Biochemist: The target is large ribosomal subunit protein uL22 from Campylobacter fetus subsp. fetus: MSRAIIKFIRLSPTKARLIADEVQGMNAELALASLSFMPNRGAKYIASAISSAVANGGFEPEEVVVKSCRVDAGPVLKRFRPRARGSASRIRKPTSHILVEVSKPESKEA

The starting minibinder is: PSMEEIIARLSPIGKRIVAMLERVMEDPSRENIRRVEAFVARHYSARETEKIKRLLAMILAKQ

The two are predicted to dock like this:
């Protein structure tokens, strides 16, 4: 089992979890290939986390599956826009922490 | 690491999948979609194949 964590990503946990749910249980190579075509900024971060987890374990991507892709809420960044006031001028910048764990699949076939 | 670097380190099977997905993005014909789905089904589980079908639908419905 190998893992990586990326913290303080400028992406809402809800949006990140949609992608995390899709890659959960996938072969890491297939997941990385698929993420490369997603327009969502979260795809790049999750792909980076998967790649790091694979590298941390000394694996090749095709050898392992994404055992866990967990998204935790990070701090919410609040921005005030001086050119616009009131409720329309407030911008919330959600952040996330992404923890990825990869491992070889439990399989009798080699 | 950039997406380009990540893709460069994939196996030949992984790079083939990327090339087939690129083809679908350029020309989302039924033939190109079937091609990538069949290739994934050949090398991966039925569950992974279903996830790819869902991801393709999401990508093509981007607007």
């Amino acid at each position: 089992m190998s893992r990586a964590i990326i913290k303080f990503i400028r992406l809402s946990p809800t949006k990140a979890r949609l992608i995390a749910d899709e890659v959960q249980g996938m072969n890491a190579e297939l997941a990385l290939a698929s993420l490369s075509f997603m327009p969502n900024r979260g795809a790049k971060y999750i792909a980076s986390a998967i790649s790091s987890a694979v590298a941390n374990g000394g694996f090749e991507p095709e050898e392992v599956v994404v055992k866990s892709c967990r998204v935790d809420a990070g701090p919410v960044l609040k921005r005030f826009r001086p050119r616009a006031r009131g409720s329309a001028s407030r911008i919330r910048k959600p952040t996330s922490h992404i923890l990825v764990e990869v491992s070889k699949p439990e399989s009798k076939e080699a | 690491p950039s997406m380009e670097e990540i893709i460069a380190r994939l196996s030949p099977i992984g790079k083939r999948i990327v090339a087939m997905l690129e083809r679908v993005m350029e020309d989302p014909s039924r033939e190109n979609i079937r091609r990538v789905e069949a290739f994934v089904a050949r090398h991966y589980s039925a569950r992974e194949t279903e996830k790819i079908k869902r991801l393709l639908a999401m990508i093509l419905a981007k607007q």

Structural biologist: All structures and binding effects here are computed predictions, not experimental findings.

Biochemist: Does E22R/T49V in the binder leave binding intact?

Structural biologist: Yes, predicted binding is essentially untouched, so the starting design remains our baseline. Binder residue 22 rests against target F37 with either charge, and residue 49 makes no steady contact before or after.

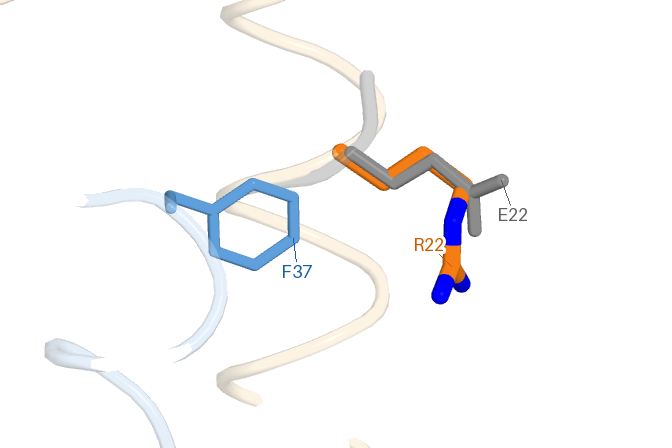
E22R beside target F37, with the old side chain gray, the new one orange and the target blue. Throughout, dashed lines are the polar contacts of just the one model drawn; some don't hold up in repeat predictions, and the text doesn't count them.

Biochemist: Would G14S/L21Y help or hurt the interaction?

Structural biologist: Hurt, in the model. In helix 2, S14 hydrogen-bonds to target E29, as the glycine backbone did. Y21 keeps target F37 and adds a hydrogen bond to target S34, but binder M25 loses F37. The larger side chains may crowd this face, though neither is tested alone.

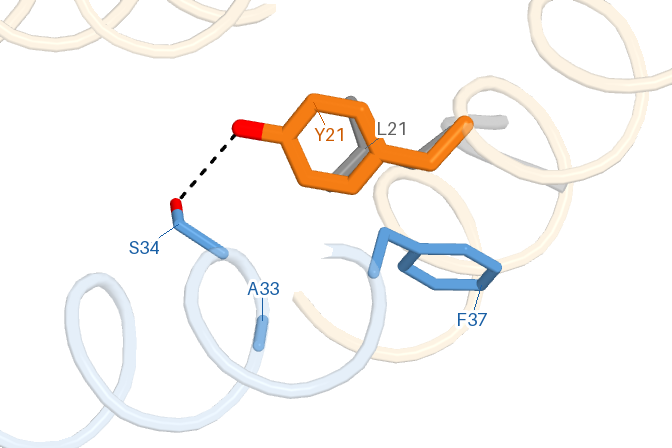
L21Y with target A33, S34 and F37.

Biochemist: Is the S11R variant a stronger binder than the baseline, or a weaker one?

Structural biologist: Far weaker, by prediction. The loop serine holds target E29 through backbone and side-chain hydrogen bonds. Arginine yields no reliable bound arrangement, perhaps because it cannot reproduce that close fit.

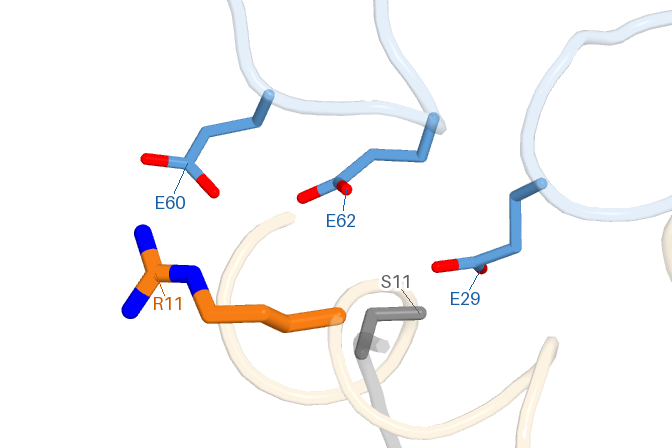
S11R laid onto the baseline pose, near target E29, E60 and E62.

Biochemist: What happens if we go with L10N/Y44Q?

Structural biologist: Predicted binding gets much weaker, and the binder cannot be placed with confidence. In the baseline, L10 nestles among target E29, L32, A33 and P61, while Y44 covers target N27 and L30. Polar amides probably replace that hydrophobic surface poorly.

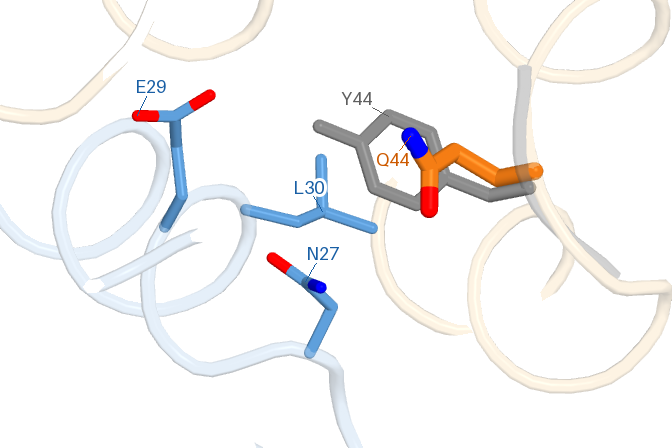
Y44Q laid onto the baseline pose, near target N27, E29 and L30.

Biochemist: Consider V18I. Does it raise, lower or preserve binding?

Structural biologist: It is predicted to preserve it. Both beta-branched side chains reach from helix 2 to target A33 and F37, so the extra carbon seems to fit without adding much.

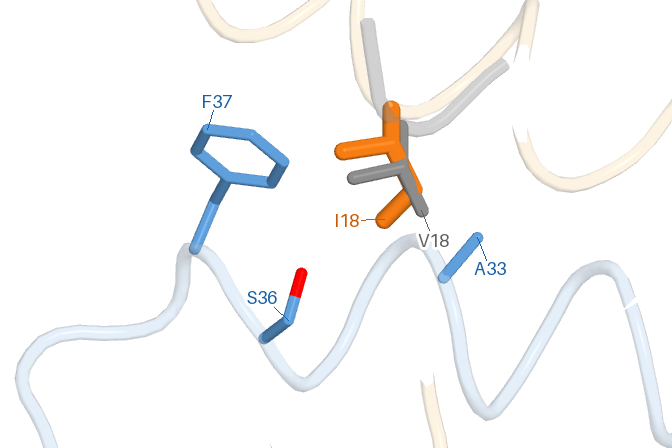
V18I with target A33, S36 and F37.

Biochemist: Does V40L/E48V leave binding intact?

Structural biologist: No, it impairs modelled binding. In helix 3, residue 40 goes from sitting against target L30 to grazing it. In helix 4, valine cannot make E48's hydrogen bond to the target N27 backbone, and it only brushes target M26 and L30. Either substitution could be responsible.

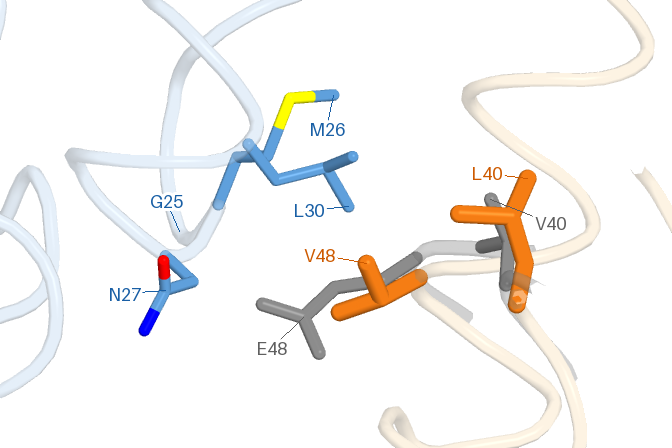
V40L/E48V with target G25, M26, N27 and L30.

Biochemist: Would E22M help or hurt?

Structural biologist: Neither, really, in the prediction. Methionine lies against target F37 as glutamate and arginine do, suggesting that this contact cares little about charge.

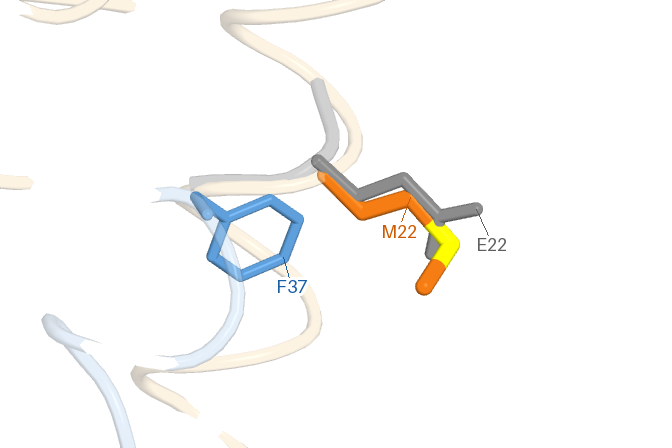
E22M beside target F37.

Biochemist: Which better describes G14L/Y44S, stronger or weaker?

Structural biologist: Much weaker, the model says, with no dependable pose. Leucine may not fit where the G14 backbone meets target E29, and serine lacks the ring that covers target N27 and L30. This trial cannot separate the two.

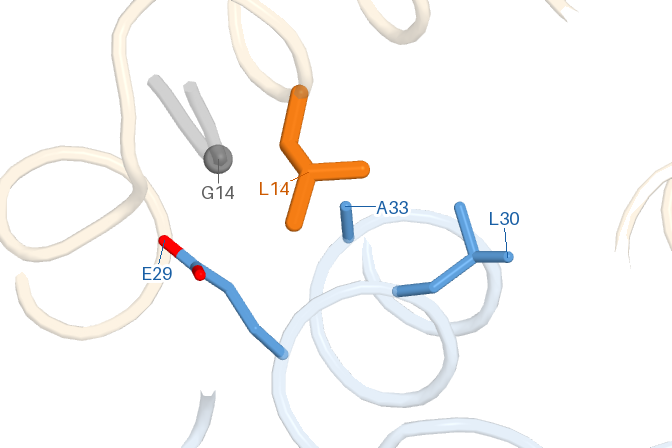
G14L with target E29, L30 and A33.

Biochemist: What happens with S11Y/M25W?

Structural biologist: Predicted binding falls sharply, leaving no convincing complex. Bulky rings replace both the serine bonded to target E29 and the methionine touching target F37. Given S11R, I suspect position 11.

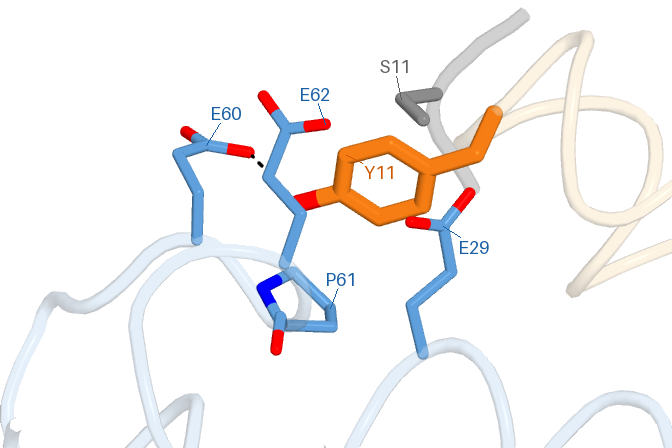
S11Y with target E29, E60, P61 and E62.

Biochemist: Consider I17F. Does it raise, lower or preserve binding?

Structural biologist: It preserves computed binding. The ring in helix 2 keeps target L30 and also reaches A33, while binder L10 loses target P61. The changes may offset each other.

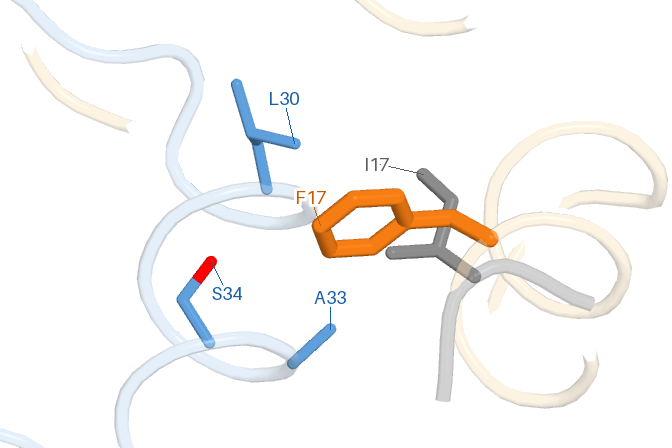
I17F with target L30, A33 and S34.

Biochemist: Does E48S leave binding intact?

Structural biologist: Yes, and it improves predicted binding, making this the new baseline. Serine gives up glutamate's packing against target M26 and L30 but keeps the hydrogen bond to the N27 backbone. Binder Y44 gains a hydrogen bond to target E29 as G14 loses its own, and binder M58 reaches target E22. A short polar side chain may let helix 4 settle better.

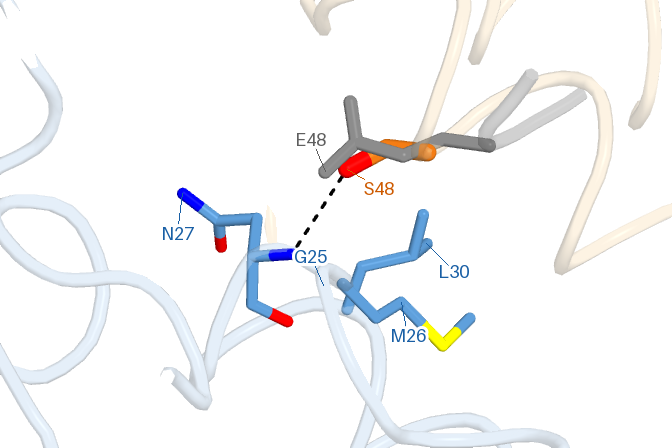
E48S with target G25, M26, N27 and L30.

Biochemist: Would S48L help or hurt?

Structural biologist: It is expected to hurt. Leucine touches target M26, but its side chain cannot hydrogen-bond to target N27, and binder Y44 loses its bond to target E29. Together with the valine variant, this suggests the site prefers a polar partner.

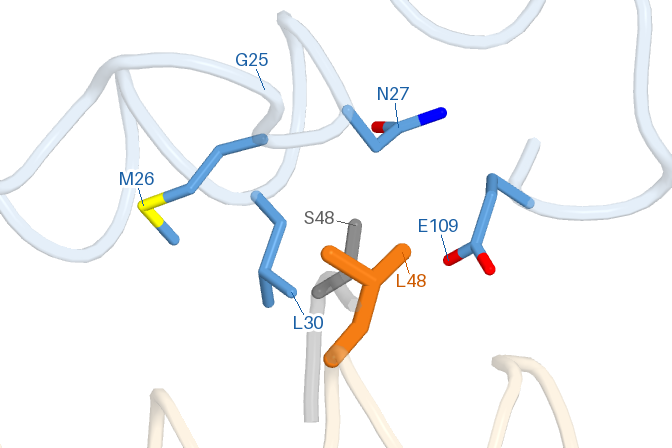
S48L with target G25, M26, N27 and L30.

Biochemist: Is L10F/K62A stronger or weaker than the baseline?

Structural biologist: Stronger, by prediction, and both substitutions carry forward. F10 keeps target E29, L32 and A33 but not P61, while A62 touches target P39 as lysine did. Binder G14 regains its bond to target E29 and binder S11 reaches target E62, though helix 1 sheds some contacts. The ring may seat the loop better, but neither substitution can claim the credit alone.

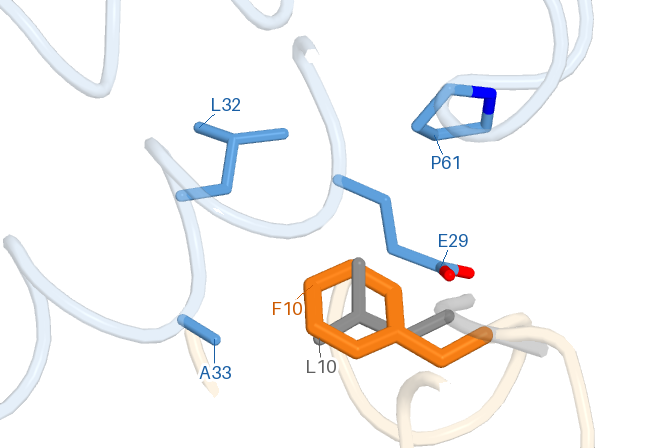
L10F with target E29, L32, A33 and P61.

Biochemist: What happens if we go with S45M?

Structural biologist: Modelled binding gets weaker. This loop residue trades a backbone-to-backbone hydrogen bond with target A110 for a glancing touch on target P105, and neighboring Y44 loses its bond to target E29. Methionine may disturb the loop's shape.

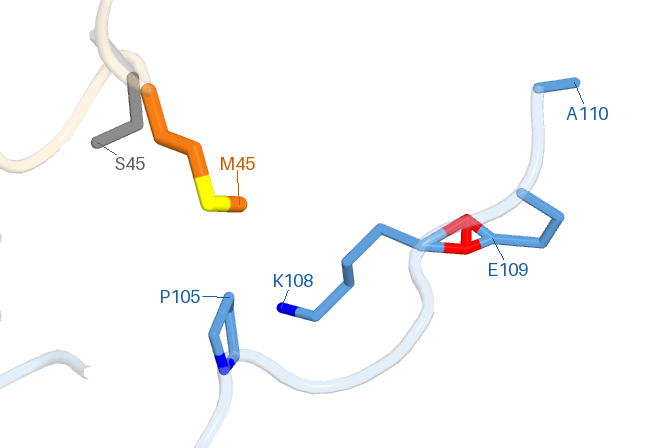
S45M with target P105, K108, E109 and A110.

Biochemist: Consider M25W alone. Does it raise, lower or preserve binding?

Structural biologist: Preserves it, in the model. Tryptophan leans on target F37 just as methionine does. That points further toward tyrosine as the trouble in S11Y/M25W, although the baseline has since changed.

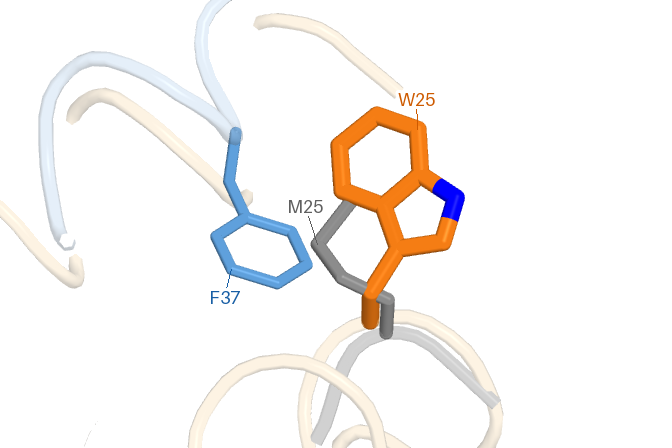
M25W beside target F37.

Biochemist: Does V18L leave binding intact?

Structural biologist: No, it impairs predicted binding. Leucine keeps target A33 but loses F37, which valine and isoleucine both reach. Branching close to the backbone may suit that spot better.

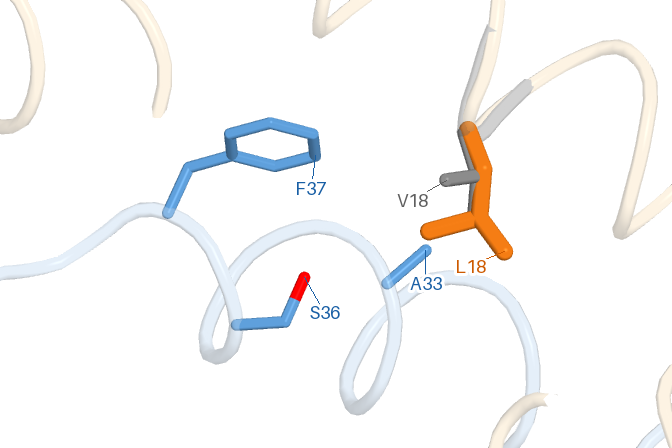
V18L with target A33, S36 and F37.

Biochemist: Would I52F help or hurt?

Structural biologist: Help, according to the model, so it joins the baseline. From helix 4, the ring spans target M26 as well as the L30 that isoleucine touches. Binder L55 gains target S34, while binder L21 loses target A33. The broader side chain probably covers this hydrophobic patch more fully.

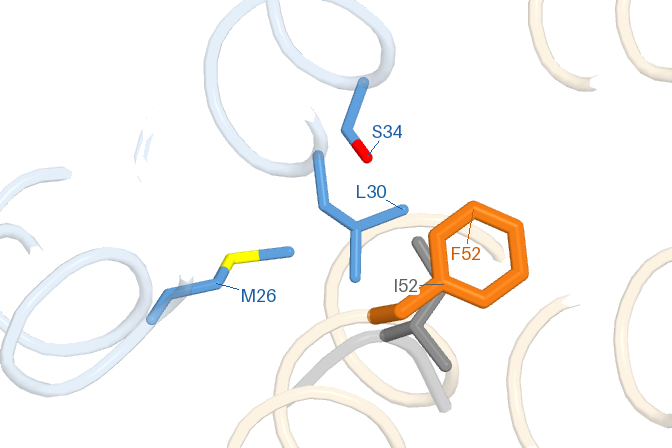
I52F with target M26, L30 and S34.

Biochemist: Is S11Q/I59T a stronger binder or a weaker one?

Structural biologist: Neither; it is predicted to bind equivalently, and the baseline stays. Q11 keeps the backbone bond to target E29, while its side chain bonds to target E62 instead, which may explain why it fares better than arginine or tyrosine. T59, in helix 4, retains target F37 and M38 but loses S34.

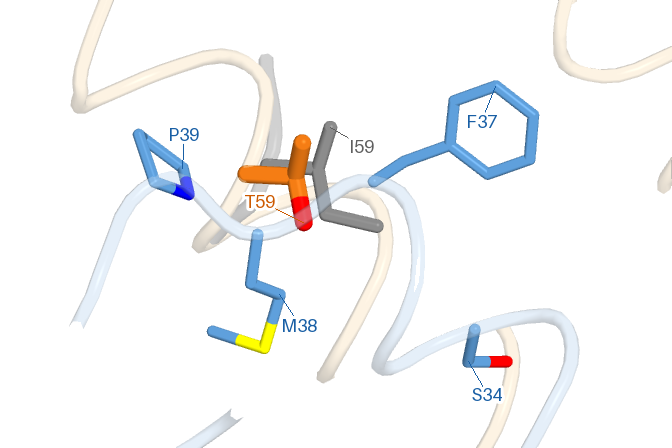
I59T with target S34, F37, M38 and P39.

Biochemist: What happens with V18L/R47Y?

Structural biologist: Predicted binding is roughly unchanged, so neither is kept. L18 again loses target F37. Y47 stays against target G25, like arginine, and adds a hydrogen bond to the target Q24 backbone. That might offset the leucine, or this baseline may simply tolerate it better.

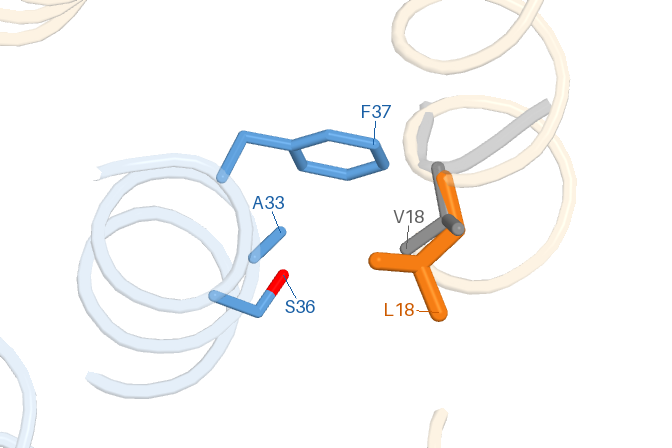
V18L near target A33, S36 and F37.

Biochemist: Which design comes out best overall?

Structural biologist: The one carrying L10F/E48S/I52F/K62A. It is predicted to bind far better than the start, with a confidently modelled interface: PSMEEIIARFSPIGKRIVAMLERVMEDPSRENIRRVEAFVARHYSARSTEKFKRLLAMILAAQ

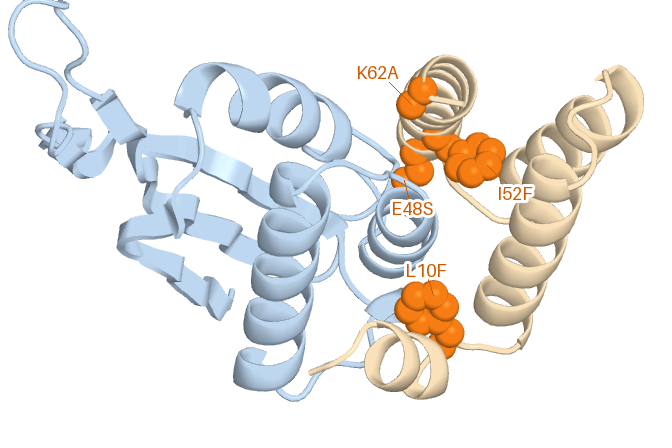
The whole final complex, with the target pale blue, the binder pale orange and side chains that differ from the start as orange spheres.

Biochemist: What does this target want from a binder?

Structural biologist: The predictions favor hydrophobic cover over target M26, L30, L32, A33 and F37. On the binder, that means phenylalanine at 52, leucine or phenylalanine at 10, and preferably valine or isoleucine at 18, supported by I17, L21, V40 and Y44. They also favor well-placed hydrogen bonds: serine at 48 for the target N27 backbone, and glycine at 14 with serine, or perhaps glutamine, at 11 for target E29.

Binder positions 17, 22 and 25 accept the alternatives tried without gain. The predictions argue against arginine and probably tyrosine at 11, aliphatic side chains at 48 and methionine at 45. Less certainly, since the evidence comes from paired substitutions, they discourage enlarging residue 14 or putting smaller polar residues at 10 and 44.